# Antibody Fv variants against ATG27

The target was autophagy-related protein 27 (ATG27) from Vanderwaltozyma polyspora.

Target sequence: LKCANNRVLRKYHIDKHSAKKSVARDTPPSKTTEKWYVNPCEEHPADDIYDGCDKSDDICGIVMVDLPVFNKDPFVIKRIEATDMASFTATEESNALVLRYTGISWGQNMVAANIRYFCDKNSNEDEITSSIWANNDISIIIKGPSGCKK

Starting heavy and light chains, each numbered sequentially: VH: QVQLVQSGAEVKKPGSSVKVSCKASGYTFTDYWMNWVRQAPGQGLEWIGIIYPGDSDTRYNAKFQGRVTITVDKSTTTAYMELSSLRSEDTAVYFCARLEYEGWYEAFDIWGQGTTVTVSS VL: DIQMTQSPSSLSASVGDRVTITCKASQSIRSYVAWYQQKPGKAPKFLIYAASSLQSGVPDRFSGSGSGTDFTLTISSLQPEDFATYFCQQYKSYPYTFGQGTKLEIK

Here is the predicted structure of the unmutated complex.
Amino acid sequence: LKCANNRVLRKYHIDKHSAKKSVARDTPPSKTTEKWYVNPCEEHPADDIYDGCDKSDDICGIVMVDLPVFNKDPFVIKRIEATDMASFTATEESNALVLRYTGISWGQNMVAANIRYFCDKNSNEDEITSSIWANNDISIIIKGPSGCKK
Amino acid sequence: QVQLVQSGAEVKKPGSSVKVSCKASGYTFTDYWMNWVRQAPGQGLEWIGIIYPGDSDTRYNAKFQGRVTITVDKSTTTAYMELSSLRSEDTAVYFCARLEYEGWYEAFDIWGQGTTVTVSS
Amino acid sequence: DIQMTQSPSSLSASVGDRVTITCKASQSIRSYVAWYQQKPGKAPKFLIYAASSLQSGVPDRFSGSGSGTDFTLTISSLQPEDFATYFCQQYKSYPYTFGQGTKLEIK
């Protein structure tokens, strides 16, 4: 009942939505694809989530590399999963609902994730509008109904 | 000091109602969910329902839906549970319990002392 | 509803013994489990949240483990004050449900 009972999250429509996005980047001699899935409340999992993600993940990130010069199939180089094994906090900034996950393990590295939800009253769905790495931290911006107060 | 103090024992006849009170002190009453849980003699714990005193958002166990009403009085920092149409199987100790949470975890961290309700002819 | 099944229903042990109590959920609840201690005539006392995290003030001889459907409460070296009934509780979904309890008695 993480979202239903949380003092911050219960004030928001966040319990009704999930979001996903696939972003391709040119990284010569390769091509990199990042796939993101965000579902912090577990109540509306997407039916068609990316391979390597679990519907119970709060955050799933899959980074794939395509090396066409070497005639190899695309392969996963990074899988980030934030579950109930990670630390979680929810806060409000002036114009955003902010979720922070820490202690996400990837190999010997620790990954943190910051999800910022901005309200878009004109949308029926959450949209991931930004995903930016800084060192081992991922910052994701979501616009949609989840960032709007009830 | 955080504490929950409940009303005294009740003896009731079948078909009647009981209203148990739970006075909260030592914390901000409107910031924490309040639960009601009962325990029949020699039995386990059974959750009845929950209320958020800040806005009276209330949820019930379907087993009790239609017979139970949970309310709060913010001015006296007191929660109430009223159970109607009492039967002998409603004989139990009734507890109020504060819900604490952090991040994605929850627990009933502070409990009242319990109120014994006996339903007999 | 998610059913929580504890075992054993009771056990006898001596001071200094290591004791293990198990709790099984009828479906996956990840780590959304809490443990409580209850002495006769008293309200339950909260011990463990998130399957394995100790509440402040709980002796470190208590530990919890598990994820998914199978959970364990362990007391590494029993003390006289540990003889009580222990309950697991899930908080994954409403209604909150408790195990039937495990009574730990002095041998």

Nothing was measured experimentally; all structures and binding outcomes were computational predictions.

## Variant 1: heavy E to K at position 100, W to Y at 104 and E to I at 106; light Y to I at 91

In the starting design, the first baseline, heavy W104 lay against target K2, D84 and F88 and hydrogen-bonded to the A86 backbone. Heavy E106 hydrogen-bonded to target N5, light Y91 paired backbones with target L1, and heavy E100 had no steady contact.

The variant ranked far worse, and no binding pose was reliably predicted. Shrinking the ring at 104 or removing a polar partner of target N5 may have been responsible, but the four edits could not be separated.

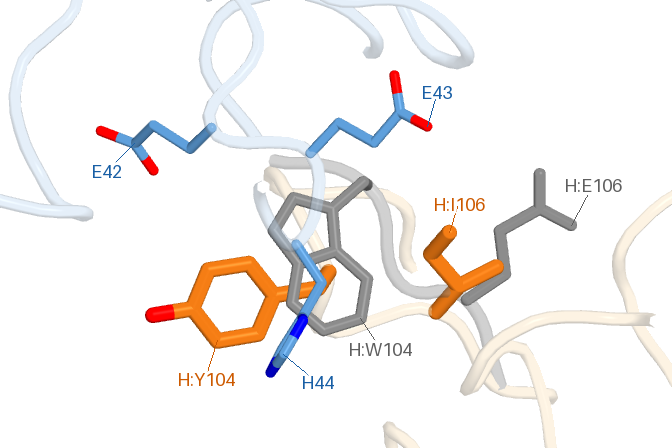
Heavy W to Y at position 104 and E to I at 106 (old side chains gray, new orange), with target E42, E43 and H44 (blue) and the old binder superposed on the new pose. Only one of the repeated predictions is pictured each time, with dashes for its possible hydrogen bonds; some don't hold up in repeat predictions, and the text doesn't count them.

## Variant 2: heavy D to E at position 55 and W to Y at 104; light S to N at 31

Heavy D55 formed a salt bridge with target R10, light S31 hydrogen-bonded to target D84, and heavy W104 occupied the patch around target F88.

These edits ranked far worse than the baseline and left the pose uncertain. Each conserved chemical character, suggesting that size or reach mattered at one or more of the positions.

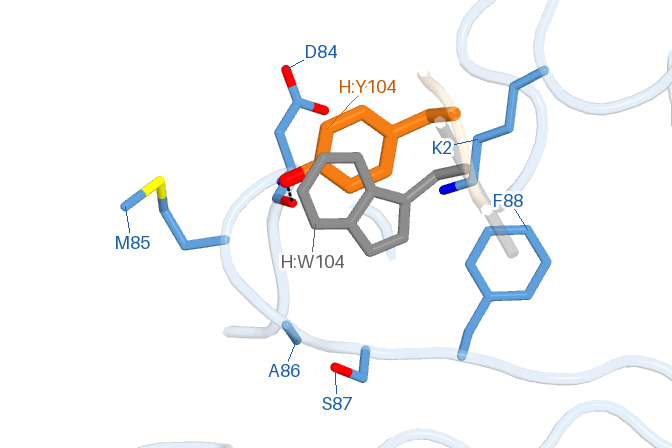
Heavy W to Y at position 104, with target K2, D84, A86 and F88.

## Variant 3: heavy Y to F at position 101, A to Y at 107 and I to Y at 110

Heavy Y101 rested along target N5, N6 and R7 and hydrogen-bonded to the R7 backbone. Heavy A107 and I110 made no lasting target contact.

The ranking was essentially unchanged, and the baseline was kept. Heavy F101 still touched target N5 and N6 but lost R7, while neither new tyrosine engaged the target. The hydroxyl at 101 appeared dispensable, although compensation by the other edits was possible.

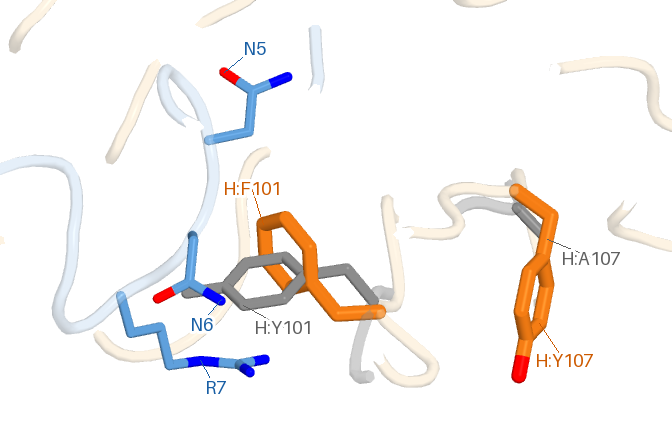
Heavy Y to F at position 101 and A to Y at 107, with target N5, N6 and R7.

## Variant 4: heavy Y to W at position 52 and Y to F at 101; light A to K at 50 and K to Y at 92

Heavy Y52 lay against target R10, and heavy Y101 along target N5 to R7. Light A50 had no steady contact, whereas light K92 made a salt bridge to target E42 and a backbone hydrogen bond to L1.

This variant ranked better and became the baseline. Light K50 reached target D84 and hydrogen-bonded to its backbone, heavy W52 retained target R10, and heavy F101 touched target N5 and N6. Light Y92 kept the backbone bond but gave up the salt bridge. A lysine beside an acidic residue and a broader ring against arginine were plausible benefits, though neither was tested alone.

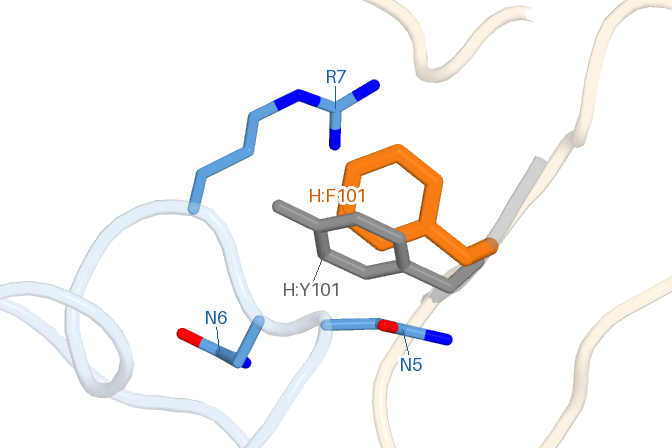
Heavy Y to F at position 101, with target N5, N6 and R7.

## Variant 5: heavy D to W at position 31, W to Q at 52 and E to S at 106

The backbone of heavy D31 hydrogen-bonded to target R7, heavy W52 contacted target R10, and heavy E106 bonded to target N5.

The combination ranked far worse and yielded no dependable pose. Removing two acids and an aromatic face near the target's basic R7 and R10 stretch may have hurt, as may the added bulk at 31.

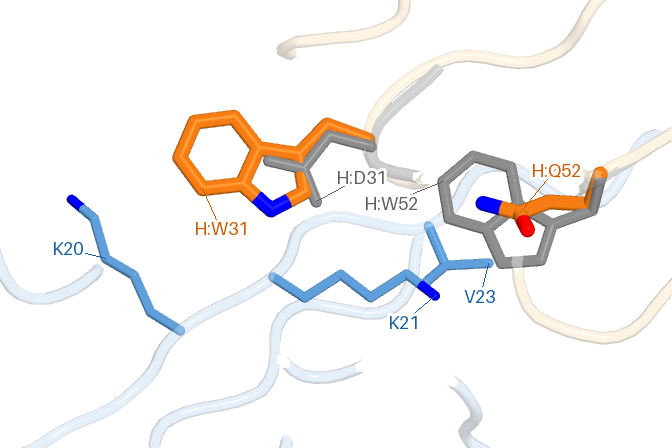
Heavy D to W at position 31 and W to Q at 52, with target K20, K21 and V23 and the old binder superposed on the new pose.

## Variant 6: heavy W to H at position 33 and E to I at 106; light S to R at 31

Heavy W33 and E106 both pressed against target N5 and hydrogen-bonded to it, W33 to its backbone. Light S31 only grazed target D84.

Against the baseline, the variant ranked far worse, with its placement unresolved. Two partners of target N5 had changed together, a likely cause, although the long arginine could also have interfered.

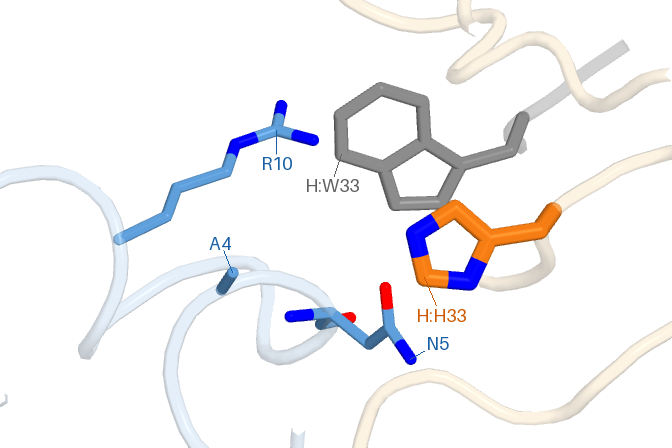
Heavy W to H at position 33, with target A4, N5 and R10.

## Variant 7: heavy Y to T at position 105; light V to L at 33 and A to N at 34

None of the three original residues consistently touched the target.

The variant ranked better, and all three edits were carried forward. The new residues also lacked steady contacts, but neighbouring light Y32 gained packing and a hydrogen bond with target D84. Heavy E106 reached target L1, while light Y92 lost its bond to that residue. The benefit was probably indirect, through repositioned loops.

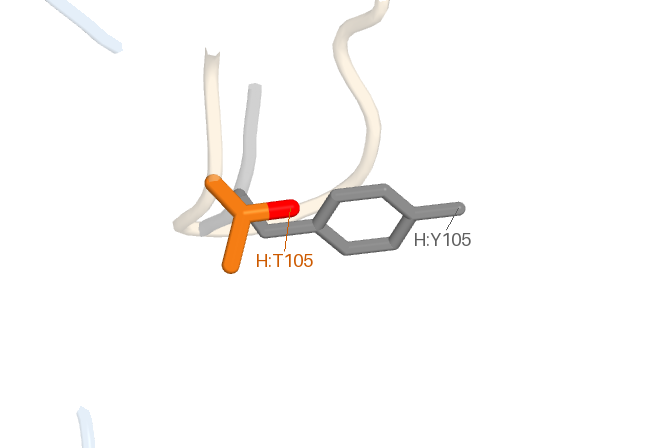
Heavy Y to T at position 105, with no target residue close enough to draw.

## Variant 8: heavy W to Y at position 52, F to W at 101 and W to F at 104

Heavy W52 contacted target R7 and R10, and heavy F101 ran along target N5 to R7. Heavy W104 sat among target K2, D58, T83, D84, F88 and Y101 and bonded to the A86 backbone.

Exchanging these aromatics gave a design that ranked far worse and could not be placed reliably. Phenylalanine lacks tryptophan's size and hydrogen-bond donor, making 104 a suspect, though crowding at heavy 101 was also possible.

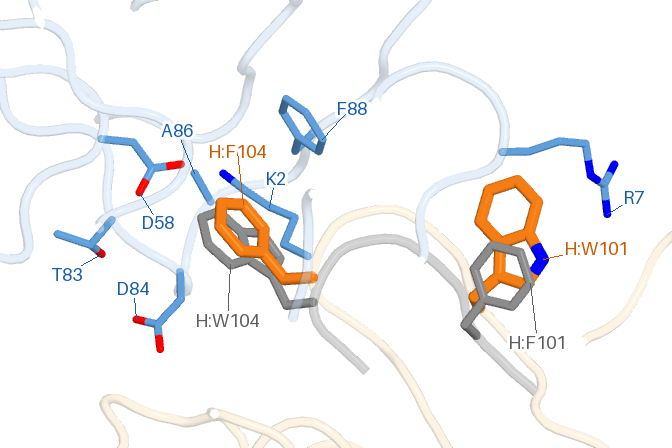
Heavy W to F at position 104 and F to W at 101, with target K2, R7, D84, A86 and F88.

## Variant 9: heavy E to S at position 102

Heavy E102, in the CDR-H3 loop, had no steady partner on the target.

This single edit ranked far worse, and no convincing pose emerged. Direct contacts did not explain the result; the glutamate may have supported the loop's shape or contributed longer-range attraction.

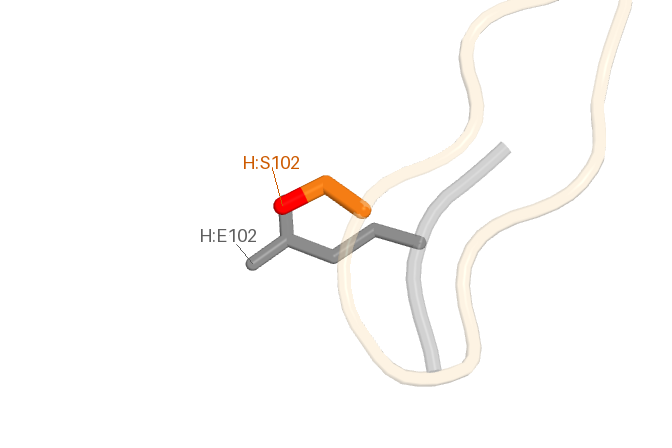
Heavy E to S at position 102, with no target residue within drawing range.

## Variant 10: heavy E to Q at position 102

Glutamine kept roughly the size of the noncontacting heavy E102 while removing its charge.

It too ranked far worse. Heavy Q102 made no steady contact, and light Y32 lost its hydrogen bond to target D84, a small change for so large a drop. Together, the two replacements suggested that the negative charge mattered.

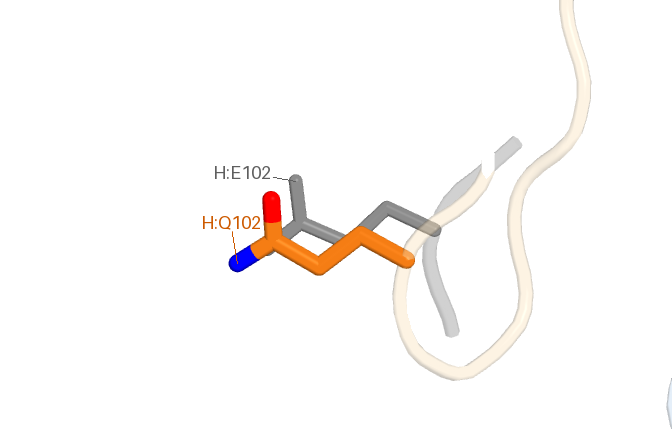
Heavy E to Q at position 102, with no target residue near enough to show.

## Variant 11: heavy I to Q at position 50, F to V at 101, A to Y at 107 and I to Y at 110

Heavy I50 brushed target N5, and heavy F101 covered target N5 to R7. Heavy A107 and I110 lacked steady contacts.

The set ranked better and replaced the baseline. Heavy V101 touched only target N5, which heavy Q50 still just brushed, and neither tyrosine engaged the target. Elsewhere, heavy L99 regained target N5, light K50 reached target M85, and light Y92 recovered its bond to target L1. Heavy W104 lost its target D58 contact and A86 bond, and heavy E106 lost target L1.

An aromatic ring was evidently unnecessary at heavy 101 in this setting. The loop may have settled more favorably, but no single edit could be credited.

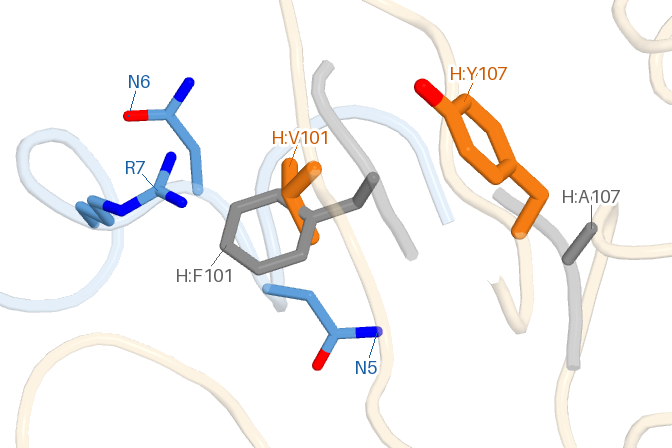
Heavy F to V at position 101 and A to Y at 107, with target N5, N6 and R7.

## Variant 12: heavy Y to I at position 110

Heavy Y110, which had no lasting target contact, was returned to its starting identity.

The reversion ranked about the same and was not adopted. Isoleucine made no steady contact either, suggesting that this tyrosine had contributed little to the preceding gain.

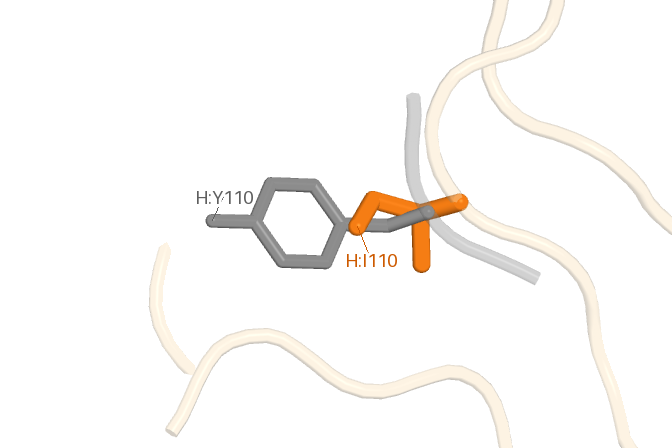
Heavy Y to I at position 110, with no target residue close enough to draw.

## Variant 13: heavy G to Y at position 103

Heavy G103 made only glancing contact with target N6 and F88.

With tyrosine there, the design ranked roughly level with the baseline, which was retained. The ring met target K2, L9, D58 and F88, with hydrogen bonds to target D58, Y101 and the P40 backbone. However, heavy W104 lost target F88, and target D84 lost its salt bridge to light R30 and hydrogen bond to light Y32. The new interactions seemed to have been offset by those given up.

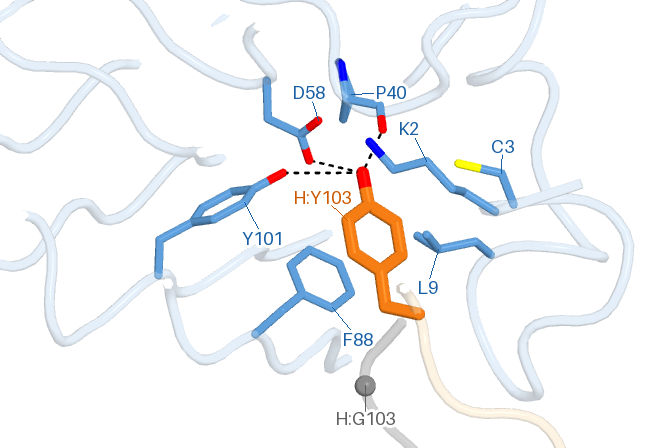
Heavy G to Y at position 103, with target K2, L9, P40, D58, F88 and Y101.

## Variant 14: heavy V to I at position 101; light S to T at 53 and Q to E at 55

Heavy V101 rested on target N5; neither light-chain residue had a steady contact.

The ranking hardly moved, so the baseline stood. Heavy I101 likewise touched only target N5, and the edited light residues gained no contacts. Either branched hydrophobic residue appeared adequate at 101.

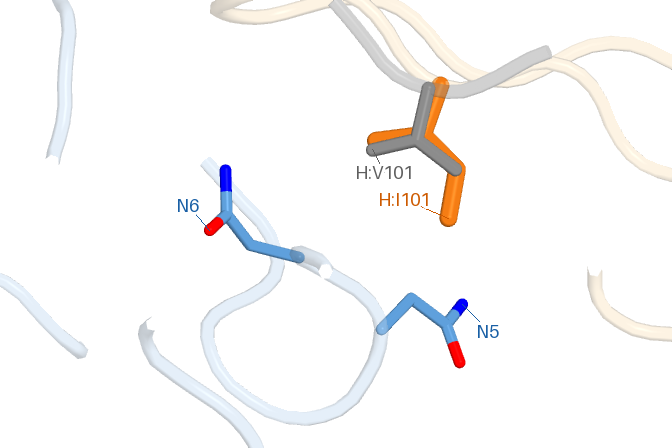
Heavy V to I at position 101, with target N5 and N6.

## Final design and target preferences

The best design was variant 11, which built on variants 4 and 7. It ranked far better than the start, and its interface was predicted with moderate confidence.

Final sequences: VH: QVQLVQSGAEVKKPGSSVKVSCKASGYTFTDYWMNWVRQAPGQGLEWIGQIWPGDSDTRYNAKFQGRVTITVDKSTTTAYMELSSLRSEDTAVYFCARLEVEGWTEYFDYWGQGTTVTVSS VL: DIQMTQSPSSLSASVGDRVTITCKASQSIRSYLNWYQQKPGKAPKFLIYKASSLQSGVPDRFSGSGSGTDFTLTISSLQPEDFATYFCQQYYSYPYTFGQGTKLEIK

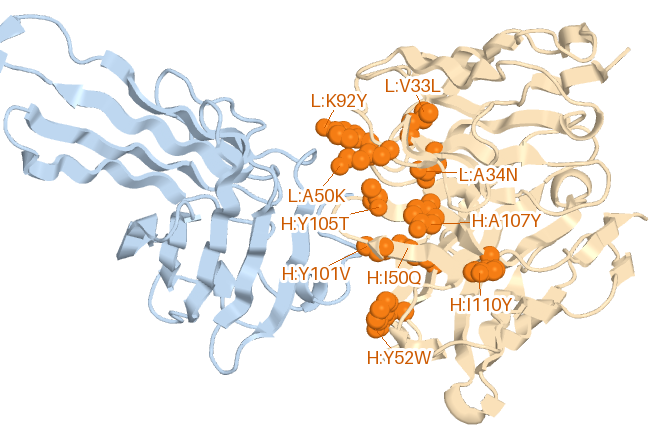
The final complex, with the target pale blue, the binder pale orange and side chains differing from the start as orange spheres.

The predictions favored surrounding target N5 with hydrogen-bonding partners (heavy W33 and E106, light Y94 and Y96) and modest hydrophobic residues (heavy L99 and V101). Target R10 was matched by an aromatic face at heavy 52 and acids at heavy 55 and 57, while heavy W104 filled the patch around target K2 and F88. On the light chain, basic R30 met target E42 and D84, K50 and Y32 also engaged target D84, and positions 91 and 92 held target L1 through their backbones.

The predictions argued most directly against neutralizing heavy E102, despite its lack of contacts. They also disfavored every variant that shrank heavy W104 or replaced heavy E106, although those edits always accompanied others. A large ring at heavy 103, which added contacts while others were lost, brought no predicted advantage.